The target is a Protein NO VEIN C-terminal domain-containing protein from Fusobacteriaceae.

Target sequence: MKKKEKKGEEFERISKCLLEEYLKEELEIQKKVEIGLSIKKEHKFDFGNSDYLVECKAYDWTKGKNTPSGKISTLKETLLYFLLAPKSYKKVLVLKKSKIKNSETLLDYFIRLNRYLISDDLMFFEIDEENSTIENKSIKERE

Starting minibinder sequence: RHRRRHRRRRSEREEEQRSEIHELMQELREEAIIQLESSGDDPDNEEILQIIIEILREMFEDFEEEEQ

In silico complex, binder last:
């Protein structure tokens, strides 16, 4: 447990630094925002400020041939939370660069399979933790 | 009657929590549908509501399969 928390904290720290540099923004950790439709409740995003909400995930492909359906479902829940948050925020999903499977990272696969759930203004970034690099994979950047 | 065929993955406390979450998601989906019917002058808001409804529909399918 302690090693798992320490690794997750390191990825979040690296992600915050790289994303702040890329966006030219200062981001707060554990950004609290009220989300919902008629009834609102407080939700914590990994990072954010007055203009941005960010969620950061270090998911990878499962071993074997199956897709990580539980992690895909969690990414869809993240899309839901972004949609329930005020429209004034720019929404950013960051994924750790996974291994390549069938010529795709996990993020590539998620975007391709779930394109119908993704608005064009949602931003996606992939972070290569080993090389401390960030790649913009947002749909508008690709088209 | 074996109403607990699926409990091998969940305790009774976990089952109660799933039922509560399922009800909250149903209420959220109903709210989104109502707002979609009344928001006809904002196509961006309509797109957002339609995506919310679809994500929740997919999540409901998972819950309903577990309940049966």
């Amino acid at each position: 447990m302690k090693k798992k928390e320490k690794k997750g904290e390191e990825f979040e720290r690296i992600s915050k630094c790289l994303l702040e540099e890329y966006l030219k923004e200062e981001l707060e950790i554990q950004k609290k925002v009220e989300i919902g439709l008629s009834i609102k409740k407080e939700h914590k995003f990994d990072f954010g400020n007055s203009d941005y909400l960010v969620e950061c995930k270090a998911y990878d492909w499962t071993k074997g041939k199956n897709t990580p359906s539980g992690k895909i479902s969690t990414l869809k829940e993240t899309l839901l939370y972004f949609l329930l948050a005020p429209k004034s925020y720019k929404k950013v999903l960051v994924l750790k660069k996974s291994k390549i499977k069938n010529s795709e990272t996990l993020l590539d696969y998620f975007i391709r399979l779930n394109r119908y759930l993704i608005s064009d203004d949602l931003m996606f970034f992939e972070i290569d933790e080993e090389n401390s690099t960030i790649e913009n994979k947002s749909i508008k950047e690709r088209e | 009657r074996h109403r607990r065929r699926h409990r091998r993955r969940r305790s009774e406390r976990e089952e109660e929590q799933r039922s509560e979450i399922h009800e909250l998601m149903q209420e959220l989906r109903e709210e989104a549908i109502i707002q979609l019917e009344s928001s006809g002058d904002d196509p961006d808001n309509e797109e957002i509501l339609q995506i919310i409804i679809e994500i929740l529909r997919e999540m409901f399918e998972d819950f309903e399969e577990e309940e049966q």

All structures and outcomes here are computed predictions, not laboratory measurements.

Q: What does Q17H, in the binder's first helix, do to the starting design?

A: It is predicted to be neutral. Neither glutamine nor histidine makes steady contact with the target here, and the starting design stays.

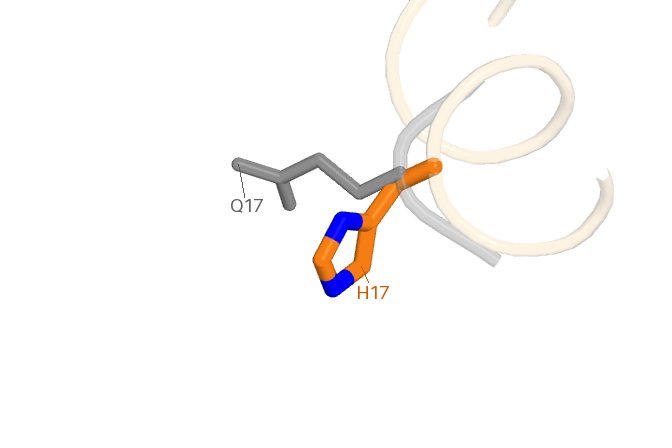
Q17H, with the old side chain gray and the new one orange; target residues, blue in close-ups, are too distant to appear. In every panel, a dashed line is a polar contact in that particular model; the text follows the consensus of the predictions, so the two can differ.

Q: How does A32G+E54R+E58W fare?

A: Predicted binding is much weaker, and the variant cannot be placed reliably on the target. Beforehand, binder Ala32 grazes target Leu37. On the second helix, Glu54 rests against target Tyr116 and Leu117, while Glu58 forms a salt bridge with target Lys76 and a hydrogen bond with Tyr116. Losing that charge pair could hurt, as could a helix-loosening glycine.

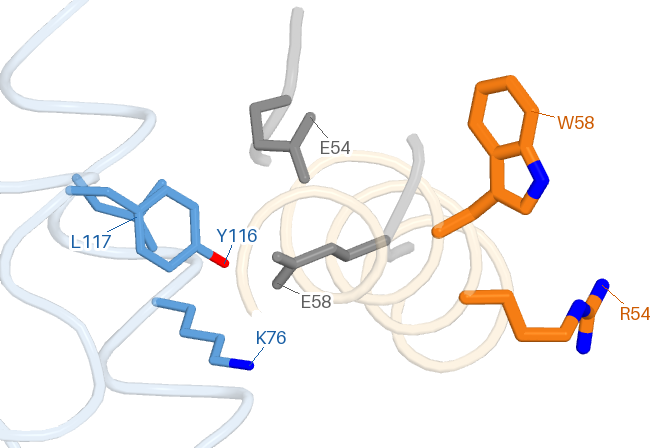
E58W and E54R with target Lys76, Tyr116 and Leu117.

Q: What about L56F+D62E, in the second helix?

A: The pair is predicted to be very harmful. Binder Leu56 and Asp62 only brush target Leu80 and Ser73, respectively. Larger side chains might crowd the interface, but without a dependable model of the complex the cause stays open.

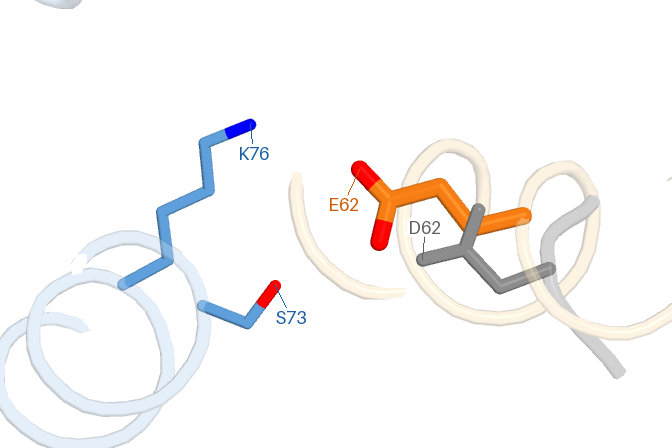
D62E with target Ser73 and Lys76.

Q: What follows from L28V+E31L+E54Y?

A: Predicted binding is far weaker, with no trustworthy bound arrangement. Originally, binder Leu28 lies against target Leu37 and Leu84, Glu31 against target Leu37 and Ser38, and Glu54 against target Tyr116 and Leu117. These sites change together, so no single replacement can be blamed.

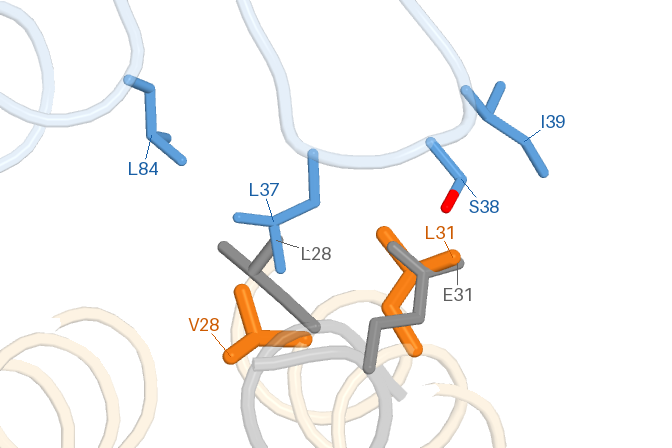
E31L and L28V with target Leu37, Ser38, Ile39 and Leu84.

Q: How does I21M+L28I+N45Q compare with the start?

A: It is predicted to be beneficial and becomes the best design so far. Binder Gln45 hydrogen-bonds to target Lys87, which the shorter asparagine hardly reaches, so the added length may help. Binder Ile28 keeps target Leu84 but gives up Leu37, and position 21 has no steady contact either way. Binder Gln35 loses its hydrogen bond to target Ser38.

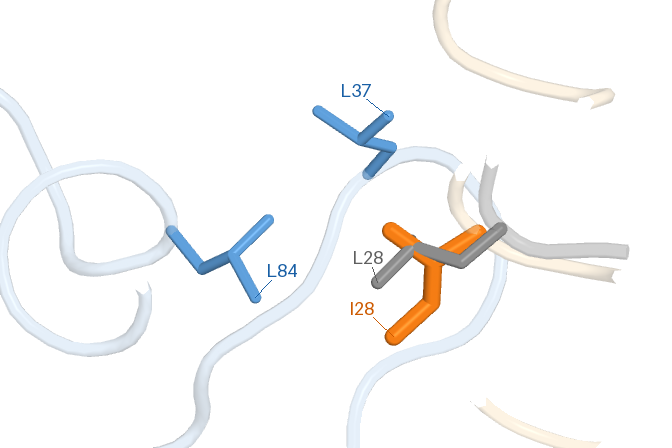
L28I with target Leu37 and Leu84.

Q: What happens when E54Q+E58K is added?

A: Predicted binding is weaker. Binder Gln54 only skims target Tyr116 and Leu117. Binder Lys58 still touches Tyr116, but loses glutamate's hydrogen bond to it and the salt bridge to target Lys76, which pairs with binder Asp62 instead. A positive charge near Lys76 is plausibly unfavorable, and binder Gln45 also loses its bond to target Lys87.

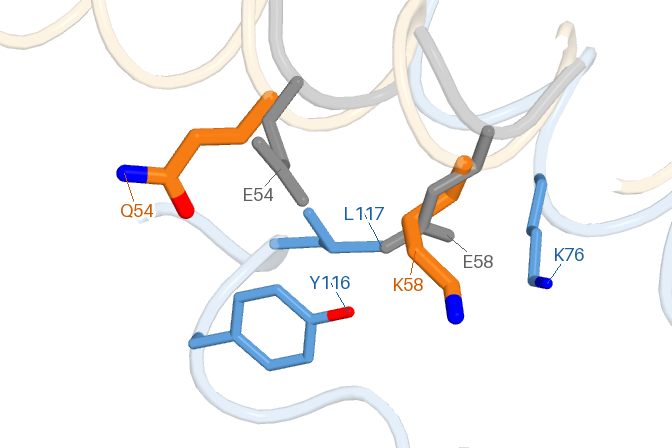
E58K and E54Q with target Lys76, Tyr116 and Leu117.

Q: And L24F+E58S?

A: Predicted binding is stronger, and both replacements are kept. Where binder Leu24 meets only target Lys41, the larger phenylalanine also reaches the target's hydrophobic Ile35 and Leu84. Binder Ser58 hydrogen-bonds to target Lys76 while binder Asp62 takes over the salt bridge. These gains may outweigh the packing lost at binder Ile48 and Glu54, though neither replacement is tested alone.

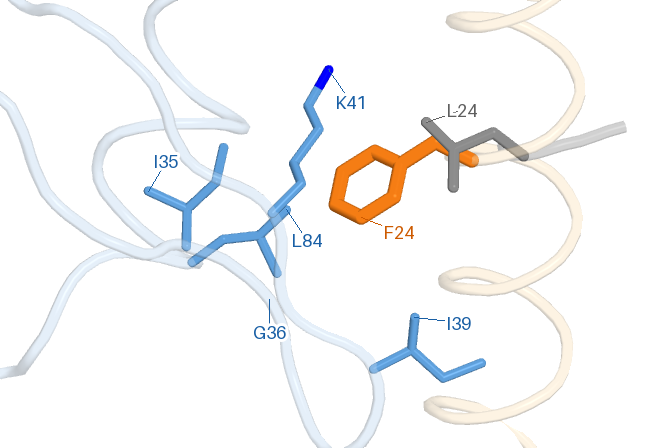
L24F with target Ile35, Gly36, Ile39, Lys41 and Leu84.

Q: What does I48Y do, in the second helix?

A: It is predicted to be deleterious. Binder Ile48 contacts target Lys87; tyrosine adds target Leu37 and Leu83, with a hydrogen bond to the Leu83 backbone. Elsewhere, binder Met25 and Glu31 lose packing against target Glu77 and Ser38, respectively. The ring may shift the binder, but its own contacts do not explain the decline.

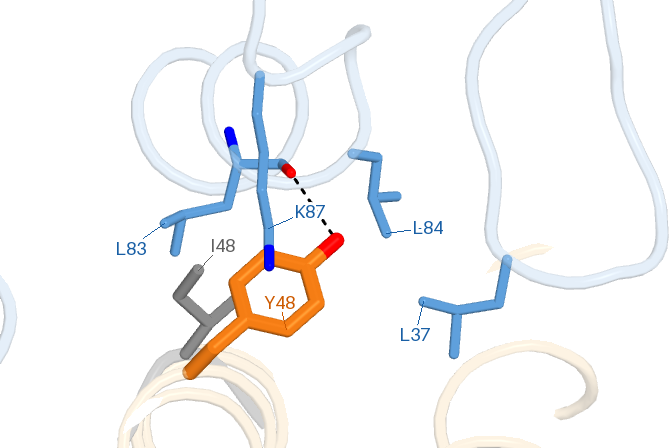
I48Y with target Leu37, Leu83, Leu84 and Lys87.

Q: How does I48M+L49G turn out?

A: Predicted binding is much weaker. Binder Met48 only grazes the target, Gly49 loses leucine's contact with target Leu37, and binder Gln45 no longer bonds to target Lys87. Glycine removes a hydrophobic side chain and tends to destabilize helices, making it a likely but unproven cause.

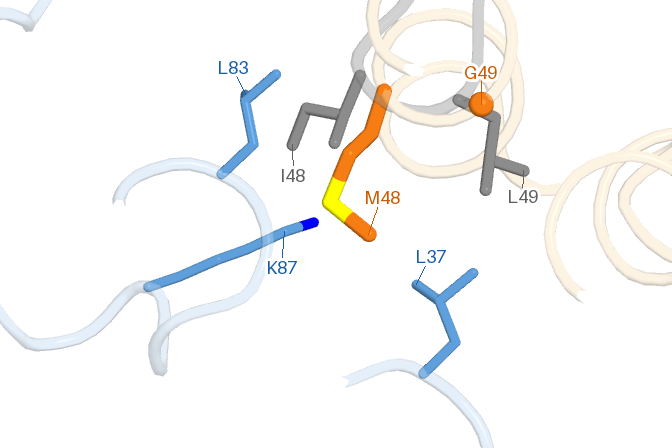
I48M and L49G with target Leu37, Leu83 and Lys87.

Q: What is the effect of I53L?

A: It is predicted to be helpful and is carried forward. Neither residue steadily touches the target, and binder Met25 and Ile28 even lose contacts, so the interface offers no explanation. Leucine's greater preference for helices is one possibility.

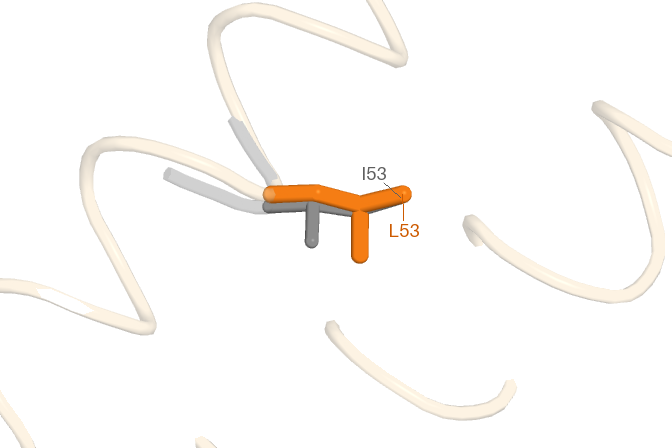
I53L, with no target residue near enough to draw.

Q: What comes of F24W+E31A, in the first helix?

A: The variant is predicted to be harmless, and the best design so far stands. Binder Trp24 keeps target Lys41 and Leu84 and adds Ile35 and Tyr81. Binder Ala31 retains target Leu37 but loses the packing and backbone hydrogen bond at Ser38. The broader ring may offset that loss.

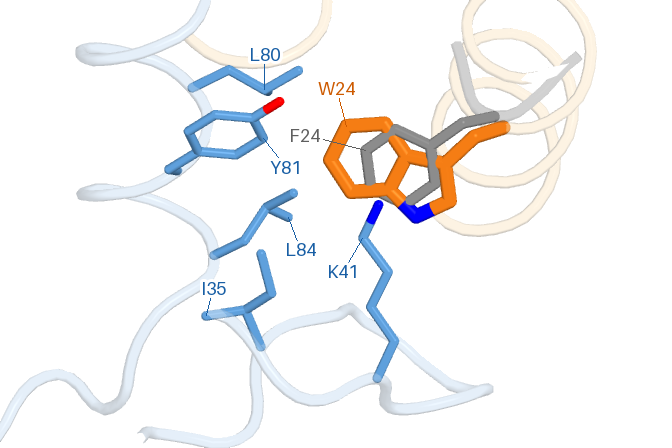
F24W with target Ile35, Lys41, Leu80, Tyr81 and Leu84.

Q: How about Q35K+I55E?

A: This pair is predicted to be strongly deleterious. Binder Lys35 preserves the hydrogen bond to target Ser38. Binder Ile55 sits among target Leu79, Leu80 and Leu117, whereas glutamate trades Leu79 for target Lys76. Holding a charge against the remaining leucines is probably costly, even with lysine nearby. Binder Phe24 also loses target Leu84.

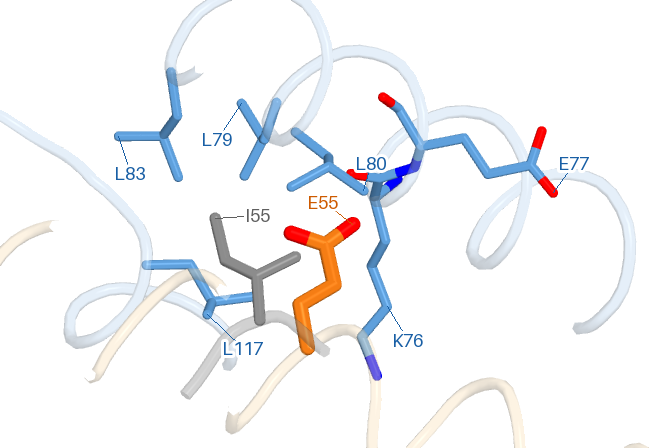
I55E with target Lys76, Leu79, Leu80 and Leu117 among its neighbors.

Q: What does E31F+Q35F+M59A bring?

A: Predicted binding is far weaker, and the binder's placement becomes uncertain. Binder Glu31 and Gln35 both hydrogen-bond to target Ser38, which phenylalanine side chains cannot do. Alanine lacks the reach of binder Met59, which lies against target Lys76 and Glu77. Any of these changes could contribute.

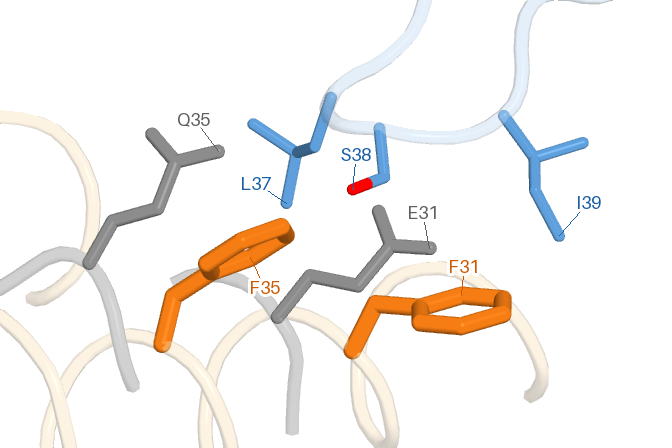
E31F and Q35F with target Leu37, Ser38 and Ile39.

Q: What happens with Q17H+I48Y+I55V?

A: Predicted binding is stronger, and all three replacements are kept. Binder His17 brushes target Glu77. Binder Tyr48 again adds target Leu37 and Leu83, including the backbone hydrogen bond, while Val55 keeps target Leu80 and Leu117 but releases Leu79. Singly, on earlier designs, Q17H is predicted to be neutral and I48Y harmful. Perhaps the smaller valine lets the helix accommodate tyrosine, although binder Leu53 is also new since that test.

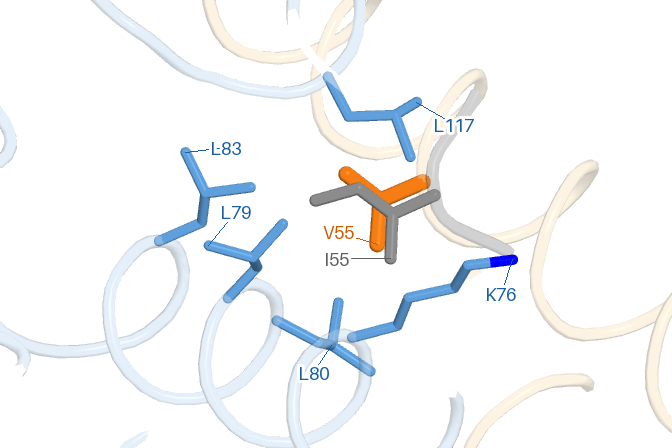
I55V with target Lys76, Leu79, Leu80, Leu83 and Leu117.

Q: How does E31Q+Q35L+E54A compare?

A: It is predicted to be neutral and is not adopted. Binder Gln31 keeps glutamate's contacts and adds packing and a backbone hydrogen bond at target Ile39. Binder Leu35 exchanges the bond to target Ser38 for contact with Leu37, so gains and losses may cancel. Binder position 54 is marginal before and after.

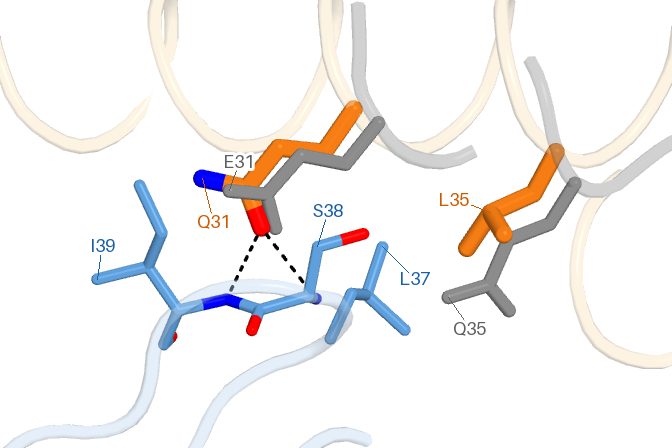
E31Q and Q35L with target Leu37, Ser38 and Ile39.

Q: What results from E27H+Q45M+L49D?

A: The variant is predicted to be very harmful. Binder position 27 loses a faint contact with target Ile39, Met45 cannot keep the hydrogen bond to target Lys87, and Asp49 loses target Leu37, as does binder Tyr48. A short, charged aspartate seems a poor partner for that hydrophobic loop residue, though its effect is not isolated.

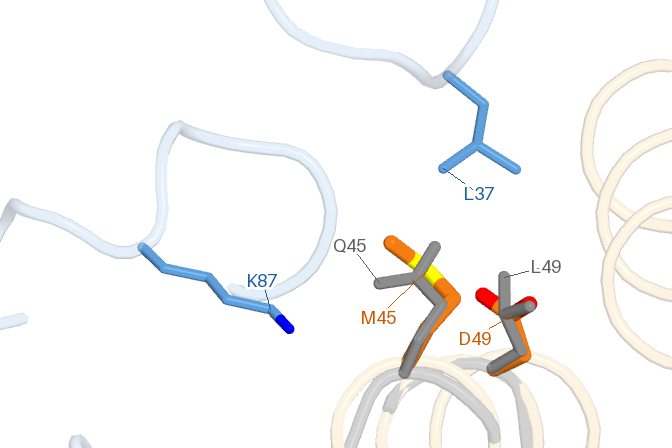
Q45M and L49D with target Leu37 and Lys87.

The best design overall carries Q17H+I21M+L24F+L28I+N45Q+I48Y+I53L+I55V+E58S, and its predicted binding is much stronger than that of the start.

Final sequence: RHRRRHRRRRSEREEEHRSEMHEFMQEIREEAIIQLESSGDDPDQEEYLQIILEVLRSMFEDFEEEEQ

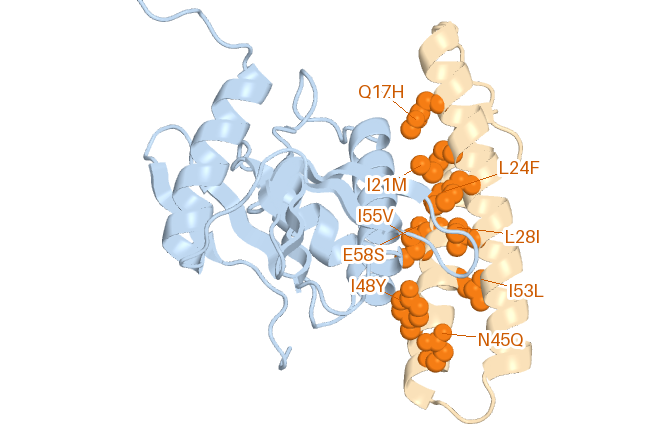
The final complex, with the target pale blue, the binder pale orange and side chains that differ from the start as orange spheres.

The predictions favor a binder that covers the target's leucine-rich surface with hydrophobic side chains. On the first helix, aromatic Phe24 meets target Lys41, Leu80, Tyr81 and Leu84, flanked by binder Met21 and Ile28. On the second, Leu49 covers target Leu37, Ile51 and Ile52 cover target Leu83, and Val55, Leu56 and Met59 gather around target Leu80. Binder Tyr48 is favored only in combination with other replacements, while Leu53 helps without steady contact.

Around this core, the predictions favor polar partners: binder Gln45 for target Lys87, binder Ser58 and Asp62 for target Lys76, and binder Glu31 and Gln35 for target Ser38, though the last two tolerate some substitution. They disfavor variants with an acid at binder position 49 or 55, glycine within the helices, lysine or tryptophan at 58, or phenylalanines at 31 and 35. These warnings all come from combined replacements, so each remains an inference.